Biochemist: The target is a histidine kinase/HSP90-like ATPase domain-containing protein from Actinomycetota, possibly just one domain of it: MTGADQQDTITLRLPPSRAFADLSRVGLAALLRIHRIDPGDIGDLATSVHEIAREMTGGGSEVVVEFRITDTEIVVDLTGDGRTIRISSPRA

The starting binder is an antibody Fv, numbered sequentially along each chain: VH: QVQLVQSGAEVKKPGASVKVSCKAFGYIDEVNQSHWVRQAPGQGLEWVGWINPKNGNTNYAQKFQGRVTMTRDTSISTAYMELSRLRSDDTAVYYCARQKWHGSGFDIWGQGTMVTVSS VL: DIQMTQSPSSVSASVGDRVTIACRASESVFKLLNWYQQRPGKAPQLLIYAASKLQSGVPSRFSGSGSGTDFTLTINSLQPEDFATYYCQQTAMDPYTFGGGTKLEIK

In silico complex, binder last:
């Protein structure tokens, strides 16, 4: 994903503990508020982000969470143990 | 309700190209990924790739890289898949399908387009 | 690629039976797992998304469970219209791969 509609990227580095997984949900919520996006307009994105982060942080490695809000979509990349899971929603 | 209607069946010779269309009716286009999935006769389902109809970004399965091109025309709510350098093992029904967000399933499917590649 | 293995490949059952279909991923797909029904000559139809969430309009006799690598589709009180092939699909990593299918035969 690249192009002229690229926005700021916010990155969290989560220790390998499920206690920190909820920071991914909190970070996403903050970005939605900054961009004035109604959480109801993006389905269960925040729930899915939390569930993935919770499982990844239980895996013994640092989890890097990248949030990116563009003109057309909300993208969250979660990287742990060399795997990157991208979860996204079109932006309303 | 939202409905996806695909172009009609195609018969092609090896080496040719085919372009399948998928037109959306009803309220659809701003918050979707448009996927293409194929099914050879008597076989299972195989994902080809997606296009985001809003920005035109694409992602193709590596198997199809270099042979597939997905495009869209937002003015007529239509997505396209073009497959080039056709082989007999490309004979399949090609489906378009909608995904509202990455964690949802493909909730609306077109009726399918049979593409037959034979000499 | 993430390999999706369904079992059994086919099953025969009677109307009213409970049928369970398994899907195994070669690595964790979290809850990014969907189930589809495909009747002969028709496009697939979504039954279950996010491992366990029932798609609108799908009868409550269908249910899904699992997370990570092991998933189950359950059909309670099998009906004649449930004769079809069932596919699981992961969307955790590209390419989005489907299981090989489970053909459900009534009788």
């Amino acid at each position: 994903m690249t192009g002229a509609d690229q926005q700021d990227t916010i990155t969290l580095r989560l220790p390998p503990s499920r206690a920190f997984a909820d920071l991914s949900r909190v970070g996403l919520a903050a970005l939605l508020r900054i961009h004035r996006i109604d959480p109801g307009d993006i389905g269960d994105l925040a729930t899915s982000v939390h569930e993935i982060a919770r499982e990844m942080t239980g895996g013994g490695s640092e989890v890097v969470v990248e949030f990116r809000i563009t003109d057309t979509e909300i993208v969250v990349d979660l990287t742990g143990d060399g795997r990157t899971i991208r979860i996204s929603s079109p932006r309303a | 309700q939202v409905q996806l209607v695909q172009s009609g069946a195609e018969v092609k010779k090896p080496g040719a190209s085919v372009k399948v269309s998928c037109k959306a009716f009803g309220y659809i286009d701003e918050v979707n990924q448009s996927h293409w999935v194929r099914q050879a006769p008597g076989q299972g389902l195989e994902w080809v790739g997606w296009i985001n109809p809003k920005n035109g970004n694409t992602n193709y399965a590596q198997k199809f890289q270099g042979r597939v091109t997905m495009t869209r025309d937002t003015s007529i709510s239509t997505a396209y898949m073009e497959l080039s350098r056709l082989r007999s093992d490309d004979t399949a029904v090609y489906y378009c399908a909608r995904q509202k967000w990455h964690g949802s399933g493909f909730d609306i499917w077109g009726q399918g387009t049979m593409v037959t590649v034979s000499s | 690629d993430i390999q999706m293995t369904q079992s059994p490949s086919s099953v025969s059952a009677s109307v009213g039976d409970r049928v369970t279909i398994a899907c195994r991923a070669s690595e964790s797909v979290f809850k990014l797992l969907n189930w589809y029904q495909q009747r002969p000559g028709k496009a697939p139809q979504l039954l279950i998304y996010a491992a366990s969430k029932l798609q609108s309009g799908v009868p409550s006799r269908f249910s899904g469970s699992g997370s990570g690598t092991d998933f189950t589709l359950t059909i309670n009180s099998l009906q004649p219209e449930d004769f079809a092939t069932y596919y699981c699909q992961q969307t955790a990593m590209d390419p989005y791969t489907f299981g090989g299918g489970t053909k459900l035969e009534i009788k």

What does the site look like?

Structural biologist: All structures and binding changes here are computed from modelled interfaces, not measured. Light-chain Phe30 rests against the target's helical Ile52, Glu55 and Met56 and its strand residue Ile85. Heavy-chain Trp101 also spans helix and strand, covering target Gly43, Asp44, Leu45, Ser48, Ile87 and Ser89, while heavy-chain His102 pairs backbone to backbone with target Ser88.

Around these, light-chain Glu27 and Lys53 form salt bridges with target Arg83 and Asp44, respectively, and heavy-chain Lys54 reaches target loop residues Thr72 and Arg91.

Biochemist: Take the best design so far as the baseline. What does light-chain p.Lys31Glu do?

Structural biologist: It underperforms the starting design by a wide margin in silico. This CDR-L1 lysine only grazes target Glu51, and the mutant cannot be placed reliably. Repulsion between the two glutamates is a plausible cause.

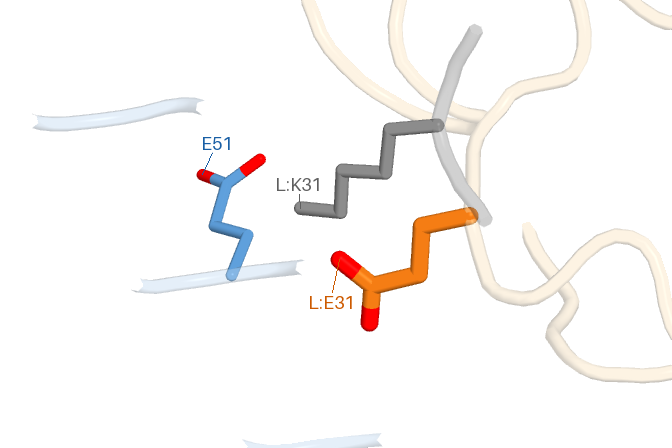
Light-chain p.Lys31Glu beside target Glu51, with the old side chain gray, the new one orange and the target's residues blue. Throughout, dashed lines are the polar contacts of just the one model drawn; the text follows the consensus of the predictions, so the two can differ.

Biochemist: And light-chain p.Ser28Asp?

Structural biologist: That is predicted to be highly damaging. The serine hydrogen-bonds to target Glu55 and, through its backbone, to target Arg83. No dependable pose emerges with aspartate, whose charged side chain cannot donate a hydrogen bond and would probably repel that glutamate.

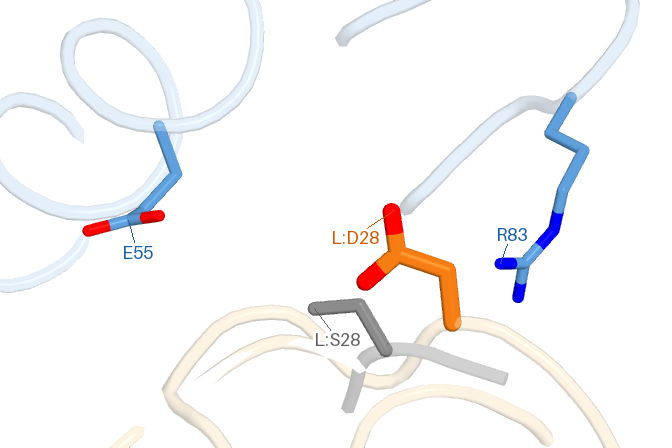
Light-chain p.Ser28Asp with target Glu55 and Arg83.

Biochemist: How does light-chain p.Phe30Leu fare?

Structural biologist: It greatly underperforms in silico. Phenylalanine covers the largely hydrophobic patch of target Ile52, Glu55, Met56 and Ile85, whereas the leucine design has no clear binding mode. Leucine is nonpolar too, so the ring's size or flat shape seems to matter.

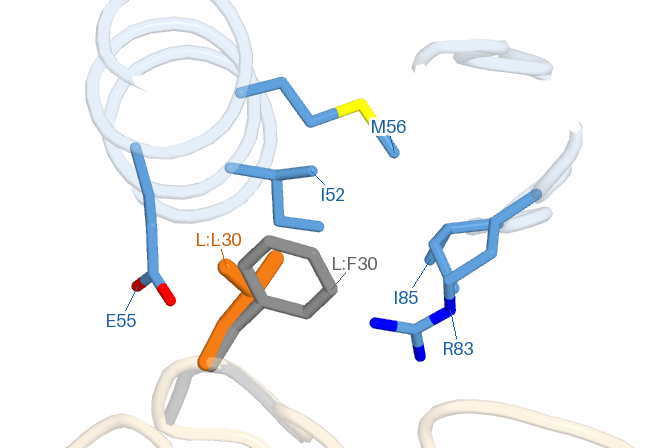
Light-chain p.Phe30Leu overlaid on the baseline pose, among target Ile52, Glu55, Met56 and Ile85.

Biochemist: What about light-chain p.Phe30His?

Structural biologist: This mutation is also predicted to be severely damaging, and its contacts are too uncertain to describe. Histidine keeps a flat ring, but a smaller, more polar one, which probably suits the target's isoleucines and methionine poorly.

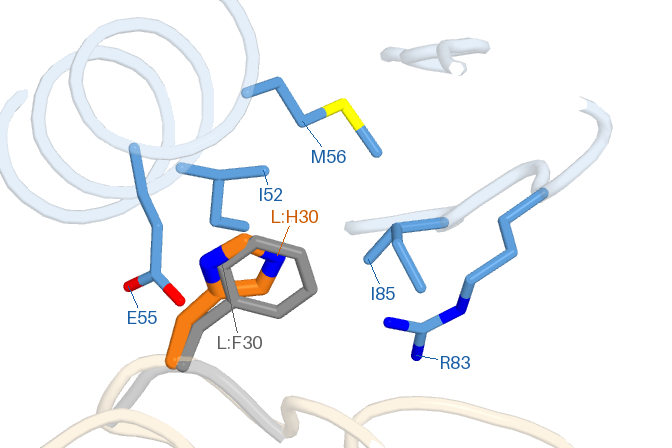
Light-chain p.Phe30His laid onto the baseline pose, near target Ile52, Met56 and Ile85.

Biochemist: What happens with light-chain p.Glu27Gln/p.Phe30Glu?

Structural biologist: In silico, the pair underperforms badly, with no trustworthy pose. Glutamine lacks the charge for the salt bridge to target Arg83, and the new glutamate would put an acid on the hydrophobic patch beside target Glu55. Either could hurt, and their effects cannot be separated here.

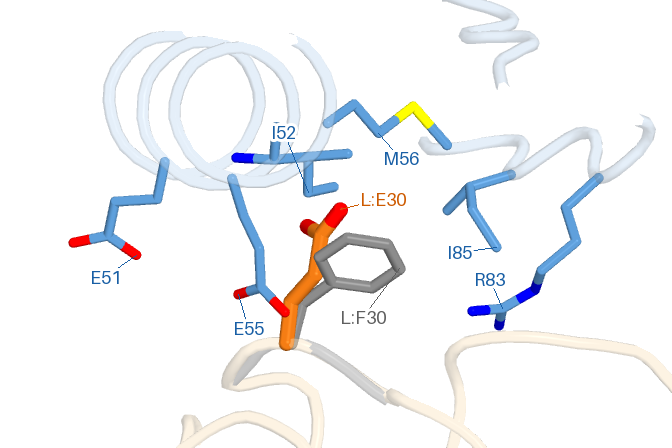
Light-chain p.Phe30Glu superimposed on the baseline pose, with target Glu51, Ile52, Glu55, Met56, Arg83 and Ile85.

Biochemist: And light-chain p.Met93Glu?

Structural biologist: It strongly outperforms the starting design in silico and becomes the baseline. The CDR-L3 methionine only brushes target Arg83 and Ile85; glutamate forms a salt bridge with the first and packs against the second. That added charge pairing appears to outweigh packing lost elsewhere, between heavy-chain Val31 and target Pro90 and between heavy-chain Asn55 and target Thr72.

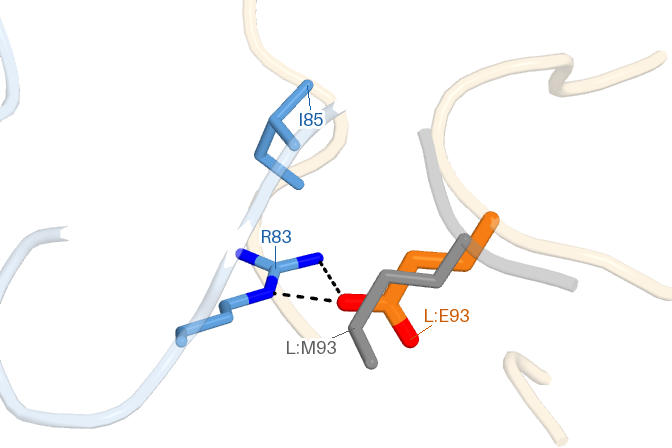
Light-chain p.Met93Glu with target Arg83 and Ile85.

Biochemist: With that carried forward, what does light-chain p.Ser28Trp do?

Structural biologist: It underperforms the new baseline in silico. Tryptophan keeps both the hydrogen bond to target Glu55 and the backbone bond to target Arg83, so the contacts do not explain the decline.

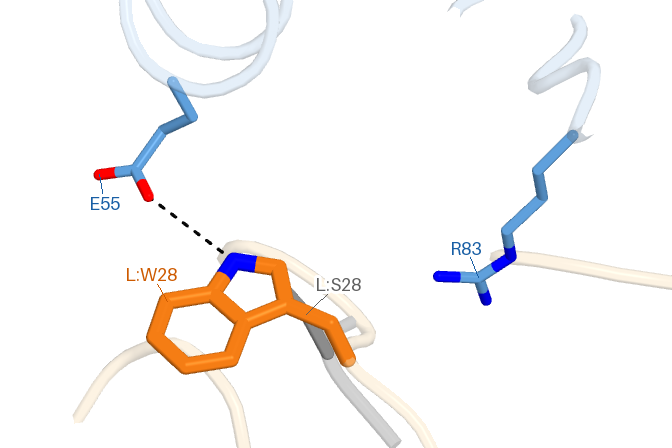
Light-chain p.Ser28Trp beside target Glu55 and Arg83.

Biochemist: How about heavy-chain p.Trp101Asp?

Structural biologist: It is predicted to be damaging. In the baseline, this CDR-H3 tryptophan lies across target Asp44, Leu45, Ser48, Ile87 and Ser89, while aspartate reaches only the last. Packing appears elsewhere, including light-chain Phe30 against target Arg83 and heavy-chain Val31 against target Pro90, but apparently cannot replace the broad surface of the indole.

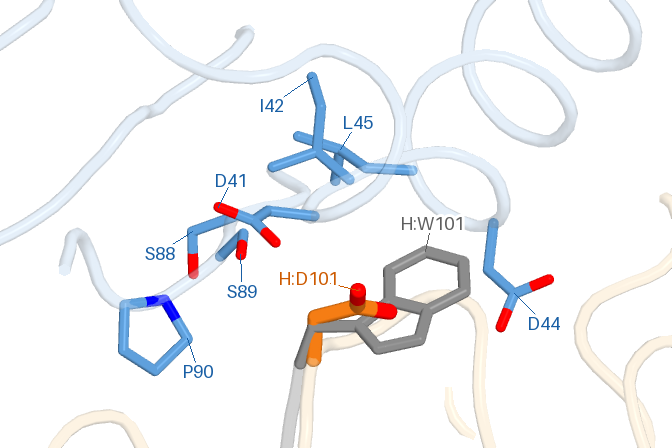
Heavy-chain p.Trp101Asp with target residues including Asp44, Leu45, Ser88 and Ser89.

Biochemist: What is the result for light-chain p.Phe30Met?

Structural biologist: The design underperforms heavily in silico. The ring that covers target Ile52, Met56 and Ile85 is gone, and no convincing arrangement takes its place. A flexible hydrophobic chain seems a poor substitute for a rigid aromatic face.

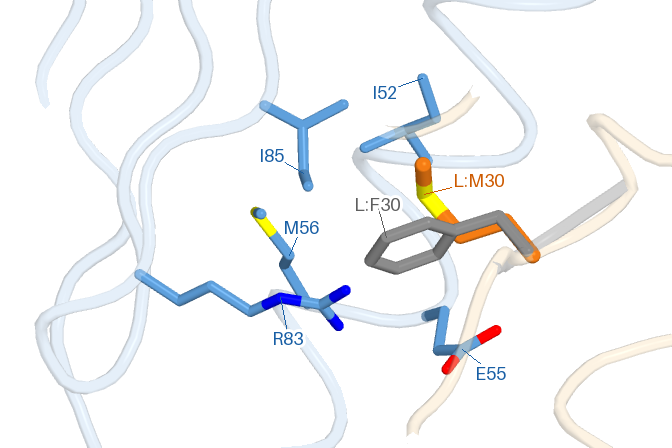
Light-chain p.Phe30Met overlaid on the baseline pose, among target Ile52, Glu55, Met56 and Ile85.

Biochemist: And for light-chain p.Ala92Arg?

Structural biologist: It is predicted to be very damaging. Alanine makes only glancing contact with target Ile85, and the arginine design cannot be positioned with confidence. A long cationic side chain may crowd this spot or repel nearby target Arg83.

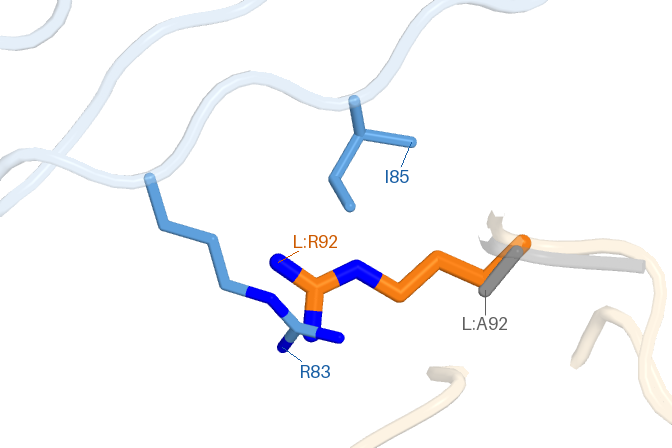
Light-chain p.Ala92Arg laid onto the baseline pose, beside target Arg83 and Ile85.

Biochemist: What does heavy-chain p.Asn52Lys do?

Structural biologist: It is predicted to be advantageous and joins the baseline. The CDR-H2 asparagine scarcely reaches target Glu73, whereas the longer, positively charged lysine forms a salt bridge with it. That likely accounts for the gain, even though heavy-chain Trp101 loses its packing against target Ile87.

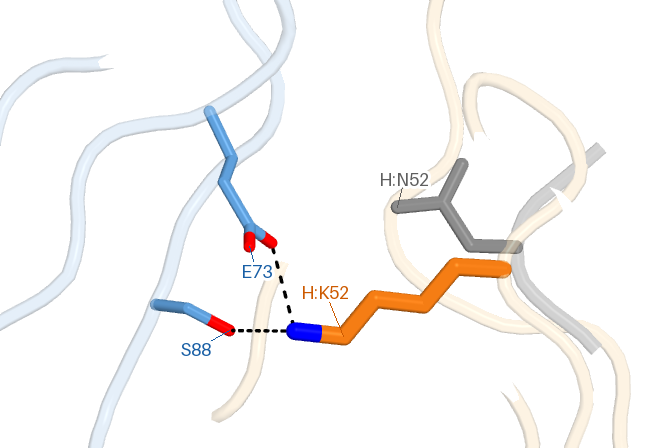
Heavy-chain p.Asn52Lys with target Glu73 and Ser88.

Biochemist: And heavy-chain p.Lys52Arg at the same position?

Structural biologist: Arginine underperforms lysine in silico, so lysine stays. The salt bridge to target Glu73 survives, but heavy-chain Asn32 loses a hydrogen bond to target Ser88. The bulkier guanidinium group may disturb its neighbours, which would make shape matter alongside charge.

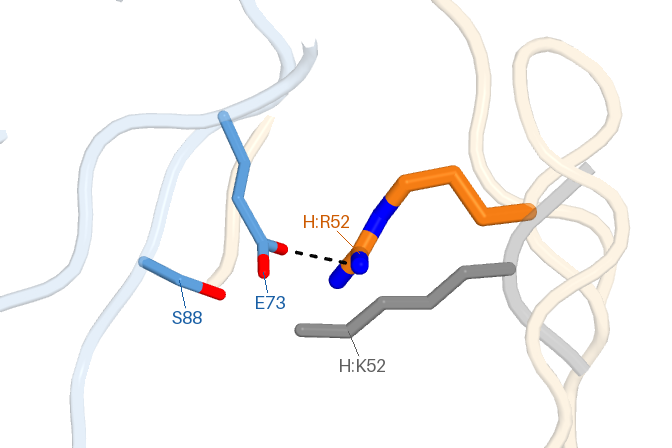
Heavy-chain p.Lys52Arg near target Glu73 and Ser88.

Biochemist: How does heavy-chain p.Val31Met/light-chain p.Phe30Met fare?

Structural biologist: Together they are predicted to be severely damaging, leaving the pose uncertain. The baseline valine hardly touches target Pro90, while the phenylalanine covers the hydrophobic patch. The light-chain mutation alone has a similarly large effect on an earlier baseline, so it is the likelier cause; the heavy-chain mutation's own effect is unknown.

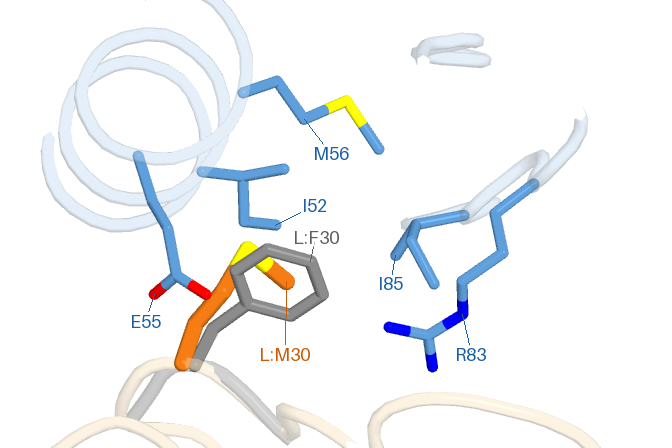
Light-chain p.Phe30Met superimposed on the baseline pose, with target Ile52, Glu55, Met56, Arg83 and Ile85.

Biochemist: What about heavy-chain p.Gln33Tyr/p.Asn57Glu?

Structural biologist: This design outperforms the baseline in silico, and both mutations are kept. The CDR-H1 glutamine only skims target Ser88, whereas tyrosine hydrogen-bonds to target Glu73 and Ser88 and lies against target Ser89 and Pro90. Heavy-chain position 57 goes from no steady contact to placing an acid near target Glu73, which looks unfavorable.

Heavy-chain Val31, Lys52 and Trp101 also gain packing against target Pro90, Glu73 and Ile87, respectively, while heavy-chain Asn32 loses its contacts with target Ser88 and Pro90. The chemistry points toward tyrosine, but the gain belongs to the pair.

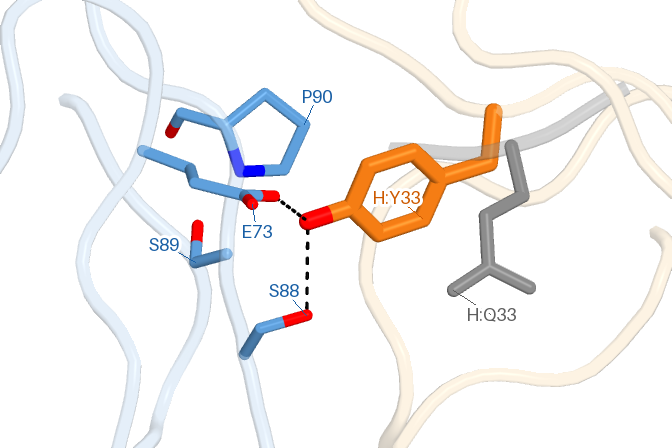
Heavy-chain p.Gln33Tyr with target Glu73, Ser88, Ser89 and Pro90.

Biochemist: What happens with light-chain p.Leu32Tyr?

Structural biologist: In silico, it underperforms by a large margin. Leucine lightly touches target Ile52, Ile85 and Ile87, and the tyrosine design yields no reliable complex. A larger ring with a polar tip may not fit this hydrophobic space.

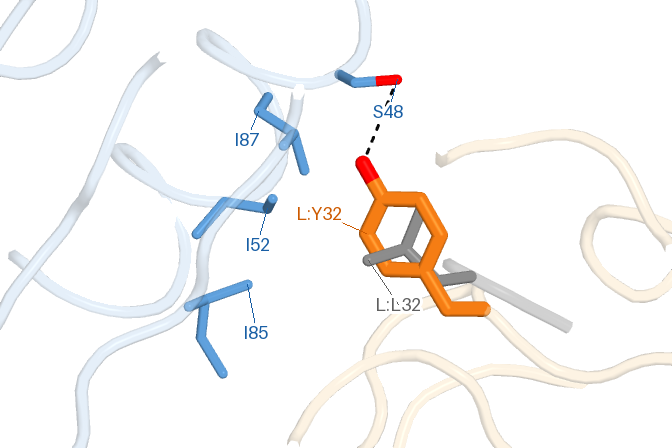
Light-chain p.Leu32Tyr among target Ser48, Ile52, Ile85 and Ile87.

Biochemist: And heavy-chain p.Tyr33Phe?

Structural biologist: It is predicted to be damaging. Without the hydroxyl, the hydrogen bonds to target Glu73 and Ser88 disappear, as does the packing against target Ser89 and Pro90. Phenylalanine merely grazes target Ser88, suggesting that the hydroxyl also holds the ring in place.

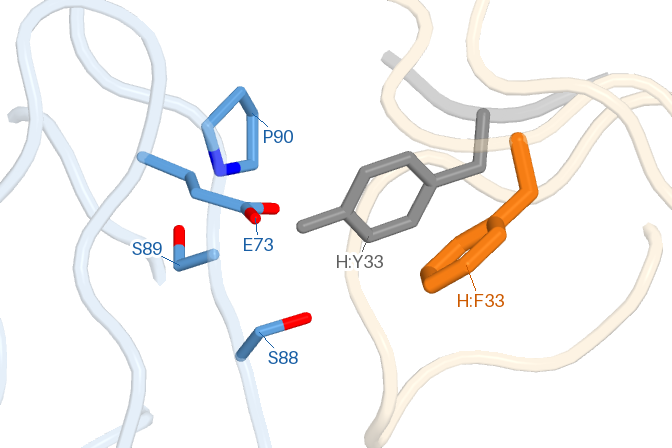
Heavy-chain p.Tyr33Phe beside target Glu73, Ser88, Ser89 and Pro90.

Biochemist: Which design ranks best overall?

Structural biologist: The one carrying light-chain p.Met93Glu and heavy-chain p.Gln33Tyr/p.Asn52Lys/p.Asn57Glu. It far outperforms the start in silico, and its interface is predicted with confidence. Its sequence is: VH: QVQLVQSGAEVKKPGASVKVSCKAFGYIDEVNYSHWVRQAPGQGLEWVGWIKPKNGETNYAQKFQGRVTMTRDTSISTAYMELSRLRSDDTAVYYCARQKWHGSGFDIWGQGTMVTVSS VL: DIQMTQSPSSVSASVGDRVTIACRASESVFKLLNWYQQRPGKAPQLLIYAASKLQSGVPSRFSGSGSGTDFTLTINSLQPEDFATYYCQQTAEDPYTFGGGTKLEIK

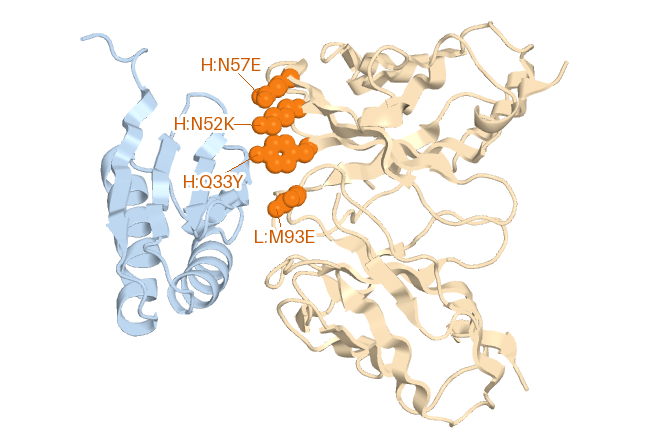
The whole final complex, with the target pale blue, the binder pale orange and side chains that differ from the start as orange spheres.

Biochemist: So what does this target want from a binder?

Structural biologist: The predictions favor aromatic side chains spanning its helix and strand: heavy-chain Trp101 and especially light-chain Phe30, where none of the replacements tried is tolerated. Around them, they favor complementary charges, with light-chain Glu27 and Glu93 at target Arg83, and lysine rather than arginine at heavy-chain position 52 facing target Glu73. They also prefer hydroxyl groups at light-chain Ser28, for target Glu55, and heavy-chain Tyr33, for target Glu73 and Ser88. Heavy-chain Lys54 and His102 and light-chain Lys53 remain in contact, though no design tests them, and heavy-chain Glu57 has no established benefit of its own.

The predictions argue against acids at light-chain positions 28 and 31, facing the target's acidic helix, against shrinking either aromatic anchor, and against bulky replacements at light-chain Ser28, Leu32 and Ala92, even where the existing contact looks slight.